# Tuning a minibinder against an L,D-transpeptidase

The starting design is a 73-residue minibinder that rests its second and third helices, and the loop between them, against strands and loops of an L,D-transpeptidase from Chlorobaculum parvum.

Starting binder: GKSLEEQFRDDLEEIAEAAKTSPNPEEYLEILAQMLADLKAAKDPDAGFKMSEKNLKLILQAAKEVLAEIRAQ

Target: MFVSNLTSCPVFGEWLKKYPFVILDKKSARMYVFTSEGVPVGGAPALLGMSVGDILPAGIAGKPLSKIPPKDRITQAGRFFARKGYDNHDKVVLWVDFATRLAIHEVINVPGQRHPQRLETTTTKDNRISWGCINVPIAFFHSTLMGTLSSGKGYVYILPEVLPVADFFGFNSSKVIEYMQKE

Predicted starting complex, target first:
């Protein structure tokens, strides 16, 4: 697991000391959870937005979901302060960014879409089904994610998948590659 | 008393002031920026999405907890 080396990267270390945090690696479609001290707690596969991309196009946040074309259904990269909340069905979610309707929630069984089964594959193509929200296994959501973010607050880092991680966050790319290869 | 919006604005102003003497002012400024973006999104009359009062109350509670954590340092 290469994500534990990211927490020793100087840029993340400077930014991650107050709250527990999450790293979503869109390239592998996997989520990783850490204590505020950077101790890894666990990881799981995740479902992502339908299309590859790092930056949400202007105007998408204001559109009804039915009006968002597939090419704009992305899970954007960024650094977020997430808060526990509820969706429109009063289910607990972790709100990553209200302005763009980005949340992490437990996987739901939508007939014909095979959401739980898509989490079990090794290809990221099966993990791309949503309008942008992030879905994770039910036990991981409640136990690992929300149990670690026990105050209902934490940081979420969504890594870019098109831009190099170092370019997106301003990291030295050699150091990022070195840290990722230590696992 | 004060409306939820007024309470939120007051809490954000207090967070900004408390952050000045914190050992990690940049971290608290990032948190503040996210909460301001949440408030702005909740108030946008042209948005096709309106944040529920239940979620707005949770955001306000998170702001109060952040302020308490800063003051306990």
């Amino acid at each position: 697991m290469f994500v534990s080396n990211l927490t020793s990267c100087p840029v993340f270390g400077e930014w991650l000391k107050k709250y527990p945090f999450v790293i979503l690696d869109k390239k592998s479609a996997r989520m990783y959870v850490f204590t505020s001290e950077g101790v890894p707690v666990g990881g799981a596969p995740a479902l992502l937005g339908m299309s590859v991309g790092d930056i949400l196009p202007a105007g998408i946040a204001g559109k009804p979901l039915s009006k968002i074309p597939p090419k704009d259904r992305i899970t954007q990269a960024g650094r977020f302060f997430a808060r526990k909340g509820y969706d429109n069905h009063d289910k607990v979610v972790l709100w990553v960014d209200f302005a763009t309707r980005l949340a992490i929630h437990e996987v739901i069984n939508v007939p014909g879409q095979r959401h739980p089964q898509r989490l079990e594959t090794t290809t990221t193509k099966d993990n791309r089904i949503s309008w942008g929200c992030i879905n994770v296994p039910i036990a991981f959501f409640h136990s690992t994610l929300m149990g670690t973010l026990s105050s209902g607050k934490g940081y979420v880092y969504i890594l870019p998948e098109v831009l190099p991680v170092a370019d997106f966050f301003g990291f030295n790319s050699s150091k990022v590659i070195e840290y990722m290869q230590k696992e | 008393g004060k409306s939820l919006e007024e309470q939120f604005r007051d809490d954000l102003e207090e967070i900004a002031e408390a952050a000045k003497t914190s050992p990690n002012p940049e971290e608290y400024l990032e948190i503040l920026a996210q909460m301001l973006a949440d408030l702005k999104a909740a108030k946008d009359p042209d948005a096709g999405f309106k944040m529920s009062e239940k979620n707005l109350k949770l955001i306000l509670q998170a702001a109060k907890e952040v302020l308490a954590e800063i003051r306990a340092q």

In helix 2, the binder's Ile31, Gln34 and Met35 gather around target Phe81, while its Glu30 and Asp38 pair with target Arg79 and Arg83. Helix 3 runs past target Tyr86 and Phe98 toward Lys153. All structures and outcomes here come from computation, with none measured by experiment. Each mutant is compared with the incumbent, the best design so far.

## N55S and V66I

What happens when helix 3 gets a shorter polar residue and a larger hydrophobic one?

Prediction: N55S with V66I is a poorer predicted binder, and the starting design stays. Binder Asn55 hydrogen-bonds to the backbone of target Tyr86, and binder Val66 touches target Lys153. The mutant cannot be placed reliably. Serine may fall short of that backbone, but either substitution could be responsible.

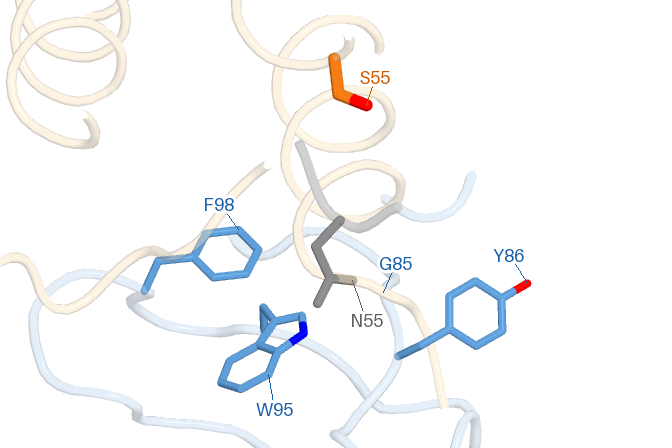
N55S overlaid on the earlier pose, with the old side chain gray, the new one orange, and target Gly85, Tyr86, Trp95 and Phe98 blue. Here and below, any dashes link polar atoms that lie close in one sampled model; the text follows the consensus of the predictions, so the two can differ.

## S52T and I59F

How does a threonine in the loop fare alongside an aromatic ring in helix 3?

Prediction: S52T with I59F is a far better predicted binder, and both carry forward. Where binder Ile59 met only target Phe98, phenylalanine also reaches target Arg83 and Trp95. Binder Leu58, Ala62 and Val66 gain contacts with target Lys84, Arg83 and Phe81, respectively. A broad ring suits aromatic neighbors and arginine's flat tip. Since position 52 makes no lasting contact either way, I59F is the likelier cause, though it is not tested alone.

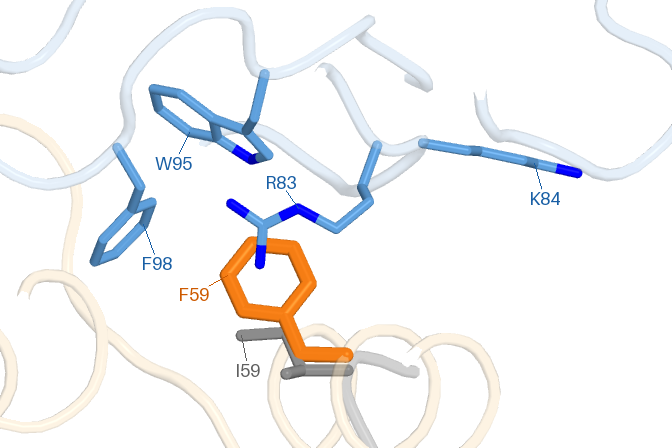
I59F with target Arg83, Lys84, Trp95 and Phe98.

## D38E and N55A

What comes of lengthening an acid while removing an amide?

Prediction: D38E with N55A yields a far poorer predicted binder, with no dependable placement. In the incumbent, Asp38 forms a salt bridge with target Arg83, which glutamate's extra length might disturb. Alanine, meanwhile, cannot replace binder Asn55's hydrogen bond to target Tyr86.

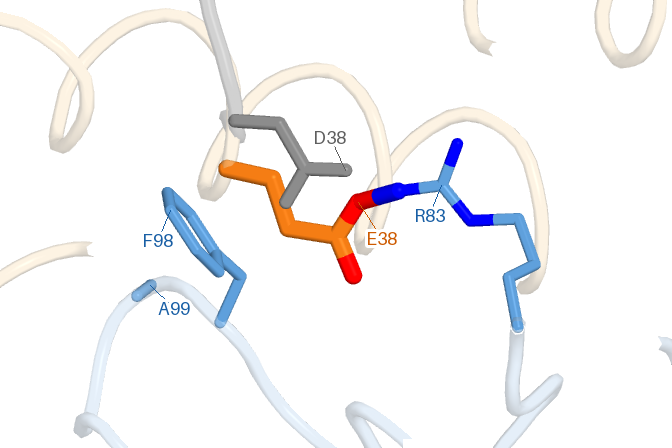
D38E beside target Arg83, Phe98 and Ala99.

## G48S and N55S

What if serine enters both the loop and helix 3?

Prediction: The G48S and N55S mutant is a far poorer predicted binder, and its position on the target is uncertain. Binder Gly48 only grazes target Arg101, but glycine may allow a turn that serine resists. Shortening binder Asn55 again puts its hydrogen bond at risk.

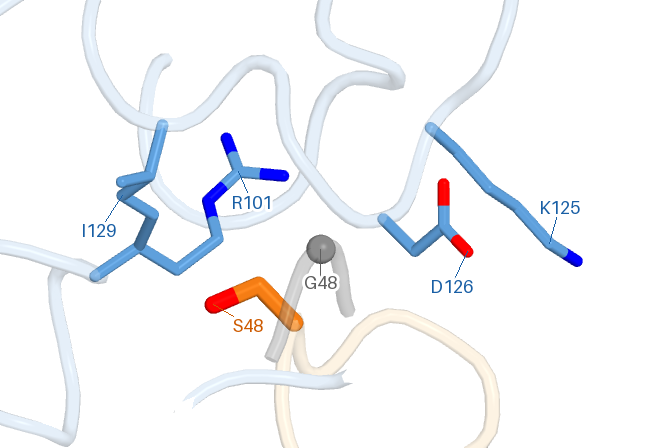
G48S overlaid on the earlier pose, near target Arg101, Lys125, Asp126 and Ile129.

## E30D and D38G

How does helix 2 respond when one acid shortens and another disappears?

Prediction: A far poorer predicted binder results from E30D with D38G. The incumbent's Glu30 and Asp38 form salt bridges with target Arg79 and Arg83, whereas the mutant finds no clear binding arrangement. Aspartate may lack the reach, and glycine both removes a charge and tends to loosen helices.

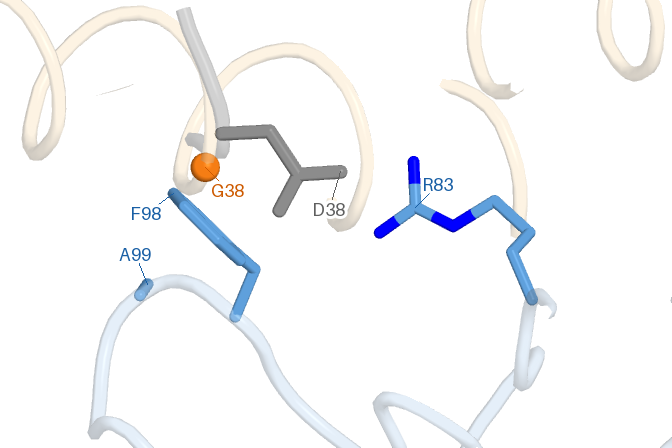
D38G with target Arg83, Phe98 and Ala99.

## A33L and F49Y

What do a bulkier helix 2 residue and a hydroxyl on the loop's ring do?

Prediction: Together, A33L and F49Y make a far poorer predicted binder that cannot be positioned with confidence. Binder Ala33 has no regular target partner, while Phe49 nestles against target Trp95, Phe98 and Arg101. A hydroxyl may be hard to accommodate there, although the leucine could also be at fault.

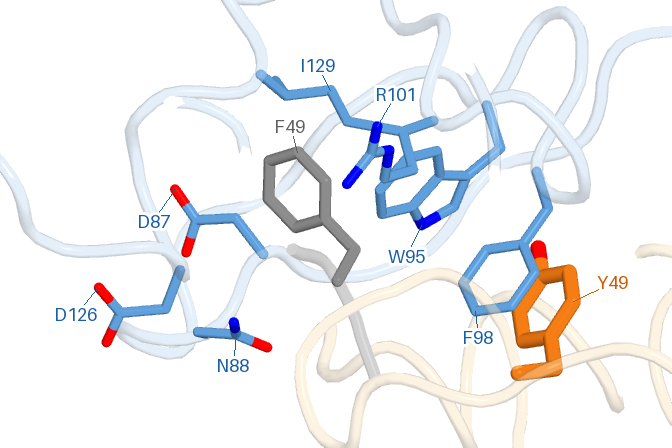
F49Y overlaid on the earlier pose, among target residues including Trp95, Phe98 and Arg101.

## N55S and F59M

Can serine and methionine stand in for helix 3's amide and ring?

Prediction: N55S with F59M is a far poorer predicted binder. The incumbent's Asn55 holds target Tyr86, and its Phe59 lies against target Arg83, Trp95 and Phe98. Neither replacement keeps consistent contact with the target, suggesting that reach and shape matter here as well as polarity.

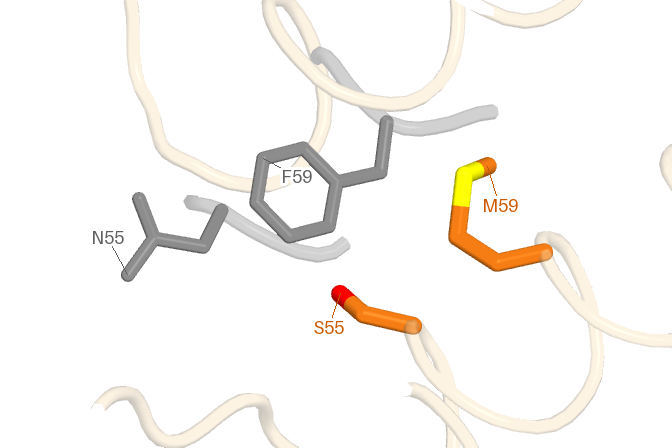
F59M and N55S, with the old binder overlaid on the new pose and no target residue near enough to draw.

## A37G and L58S

What follows from shrinking a side chain in each contacting helix?

Prediction: A37G with L58S is a better predicted binder and becomes the incumbent. Binder Leu58 leaned on target Lys84 and Tyr86; serine instead hydrogen-bonds to the Lys84 backbone. Position 37 only brushes target Ala99, before and after. Binder Met35 and Asn55 lose their packing against target Phe81 and Tyr86, respectively. The new bond plausibly outweighs those losses, though the substitutions are not tested separately.

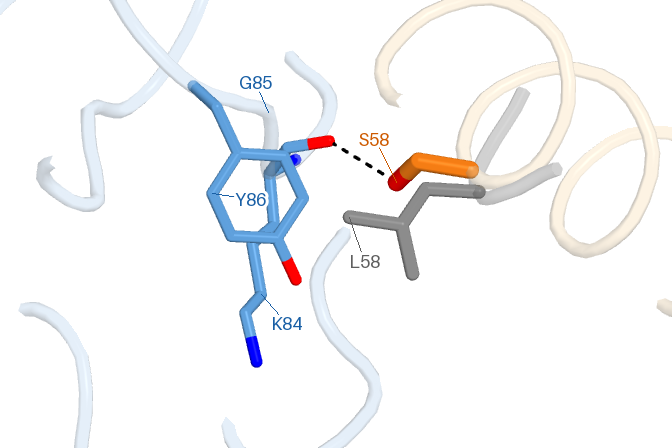
L58S alongside target Lys84, Gly85 and Tyr86.

## D38E and V66T

How does a longer acid combine with a polar counterpart of valine?

Prediction: With D38E and V66T, the mutant is a far poorer predicted binder. Binder Glu38 keeps the salt bridge to target Arg83 and adds contact with target Phe98, but Thr66 loses valine's contact with target Phe81. That lost hydrophobic packing may explain the decline, though a cost from glutamate cannot be excluded.

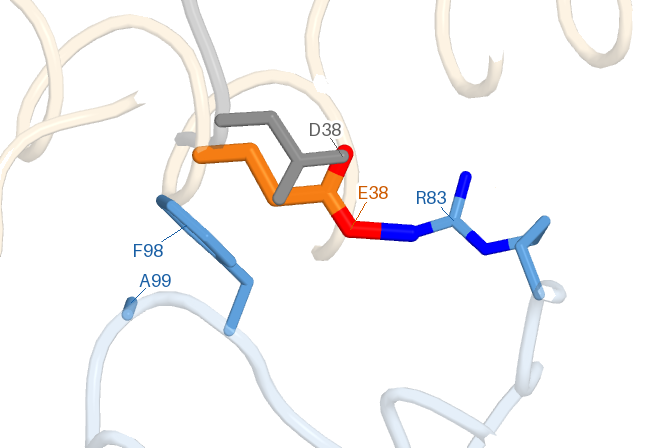
D38E near target Arg83, Phe98 and Ala99.

## D38Y and A47G

What if the acid becomes aromatic and the loop gains a glycine?

Prediction: D38Y with A47G gives a far poorer predicted binder, despite new contacts. Binder Tyr38 lies against target Arg83 and Phe98 and hydrogen-bonds to the target's Phe81 backbone. The binder's Gly47 backbone bonds to target Arg101, and its Met35 regains target Phe81. The salt bridge to Arg83 is gone, however, and may be worth more than these gains.

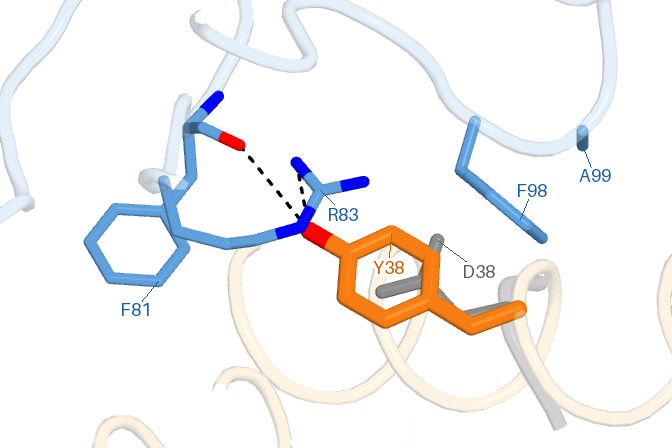
D38Y with target Phe81, Arg83, Phe98 and Ala99.

## I31Q and A41V

How does helix 2 fare with one site more polar and another more hydrophobic?

Prediction: I31Q and A41V produce a better predicted binder, and both are kept. Binder Gln31 retains isoleucine's contact with target Phe81 and turns packing against target Tyr155 into a hydrogen bond. Binder Val41 touches target Phe98, as alanine did, and also Ala99, while binder Ala62 gains target Lys153. Either the polar match or the fuller packing could contribute.

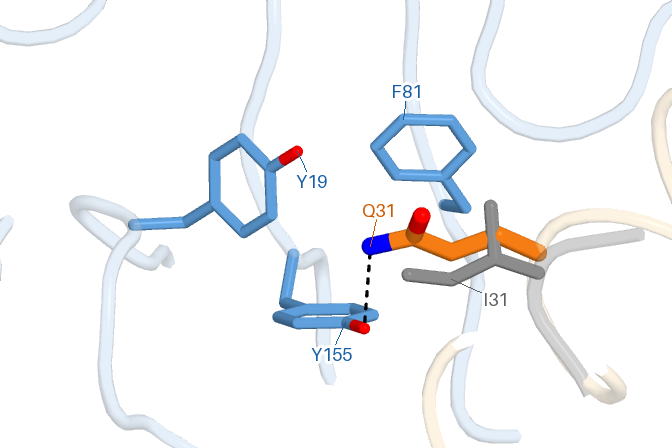
I31Q among target Tyr19, Phe81 and Tyr155.

## Q31N and E69A

What is the effect of shortening that amide and removing an acid from helix 3?

Prediction: Q31N with E69A is a far poorer predicted binder, lacking a trustworthy placement. The incumbent's Gln31 and Glu69 hydrogen-bond to target Tyr155 and Tyr19, respectively. Asparagine may be too short for the former bond, and alanine's side chain cannot make the latter.

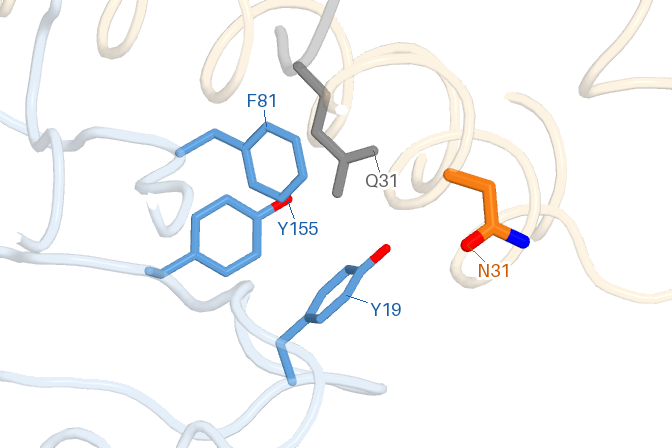
Q31N overlaid on the earlier pose, with target Tyr19, Phe81 and Tyr155.

## M35K and E69V

What happens when helix 2 gains a positive charge and helix 3 loses a negative one?

Prediction: The M35K and E69V mutant is a far poorer predicted binder, and how it sits is unresolved. Binder Met35 lightly touches target Phe81 and Arg83, so lysine there could be repelled by the arginine. Valine cannot preserve binder Glu69's hydrogen bond to target Tyr19.

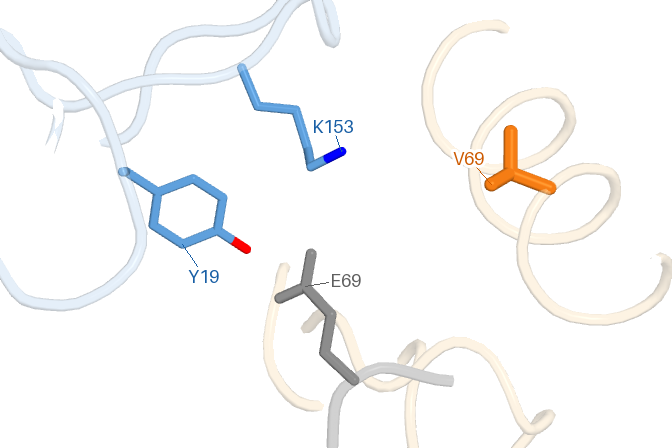
E69V overlaid on the earlier pose, near target Tyr19 and Lys153.

## E26F and N55Y

How do aromatic rings fare next to the target's tryptophans?

Prediction: E26F with N55Y makes a far poorer predicted binder, with no reliable fit. In the incumbent, Glu26 rests against target Trp15, and Asn55 hydrogen-bonds to target Trp95 as well as the Tyr86 backbone. Tyrosine is probably too large to reproduce that arrangement, though E26F may share the blame.

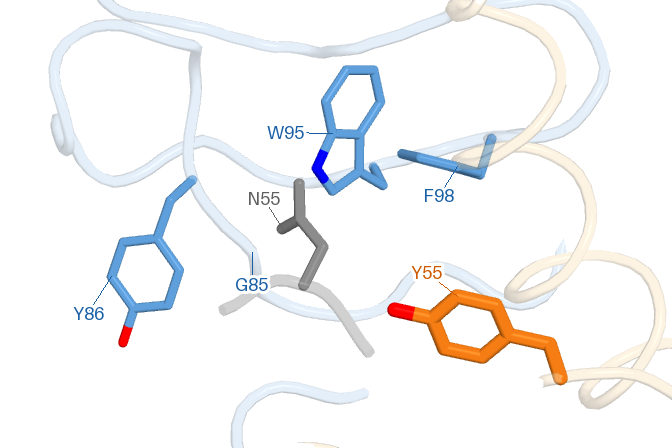
N55Y overlaid on the earlier pose, with target Gly85, Tyr86, Trp95 and Phe98.

## E27I and N55K

What comes of exchanging an acid for isoleucine and an amide for lysine?

Prediction: E27I with N55K is a far poorer predicted binder whose orientation remains unclear. Isoleucine cannot supply binder Glu27's hydrogen bond to target Tyr155. Lysine, long and unable to accept hydrogen bonds when charged, seems an unlikely match for Asn55's target partners, Tyr86 and Trp95.

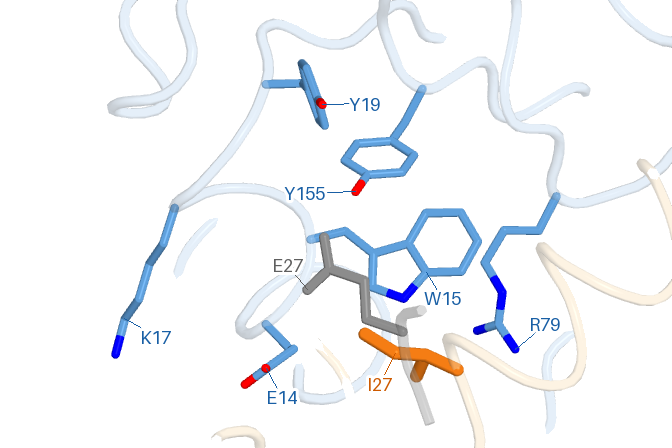
E27I among target residues including Trp15, Tyr19, Arg79 and Tyr155.

## What this target wants

The best design carries I31Q, A37G, A41V, S52T, L58S and I59F. It is a far better predicted binder than the starting design, with a confidently modelled interface.

Final binder: GKSLEEQFRDDLEEIAEAAKTSPNPEEYLEQLAQMLGDLKVAKDPDAGFKMTEKNLKSFLQAAKEVLAEIRAQ

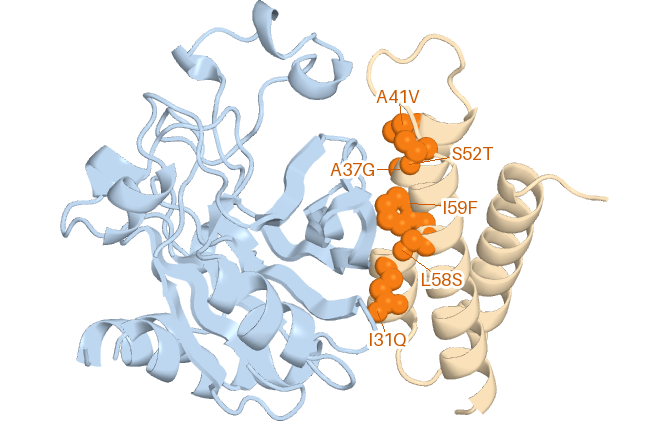
The final complex, with the target pale blue, the binder pale orange and side chains that differ from the start as orange spheres.

Because substitutions come in pairs, preferences at single positions are inferences. The predictions favor phenylalanine at binder positions 49 and 59, against target Trp95 and Phe98, with valines at 41 and 66 covering target Phe98 and Phe81. They also favor binder Glu30 and Asp38 opposite target Arg79 and Arg83. Salt bridges from binder Lys54 and Glu65 to target Asp90 and Lys153 are present but untested.

Elsewhere, they favor polar side chains of suitable length: binder Asn55 and Ser58 for the target backbone at Tyr86 and Lys84, binder Glu27 and Gln31 for target Tyr155, and binder Glu69 for target Tyr19.

Every mutant that replaces binder Asn55, Asp38 or Glu69 is a poorer predicted binder. The predictions also caution against tyrosine at binder position 49, threonine at 66 and lysine at 35, and against assuming that extra contacts make up for a lost salt bridge.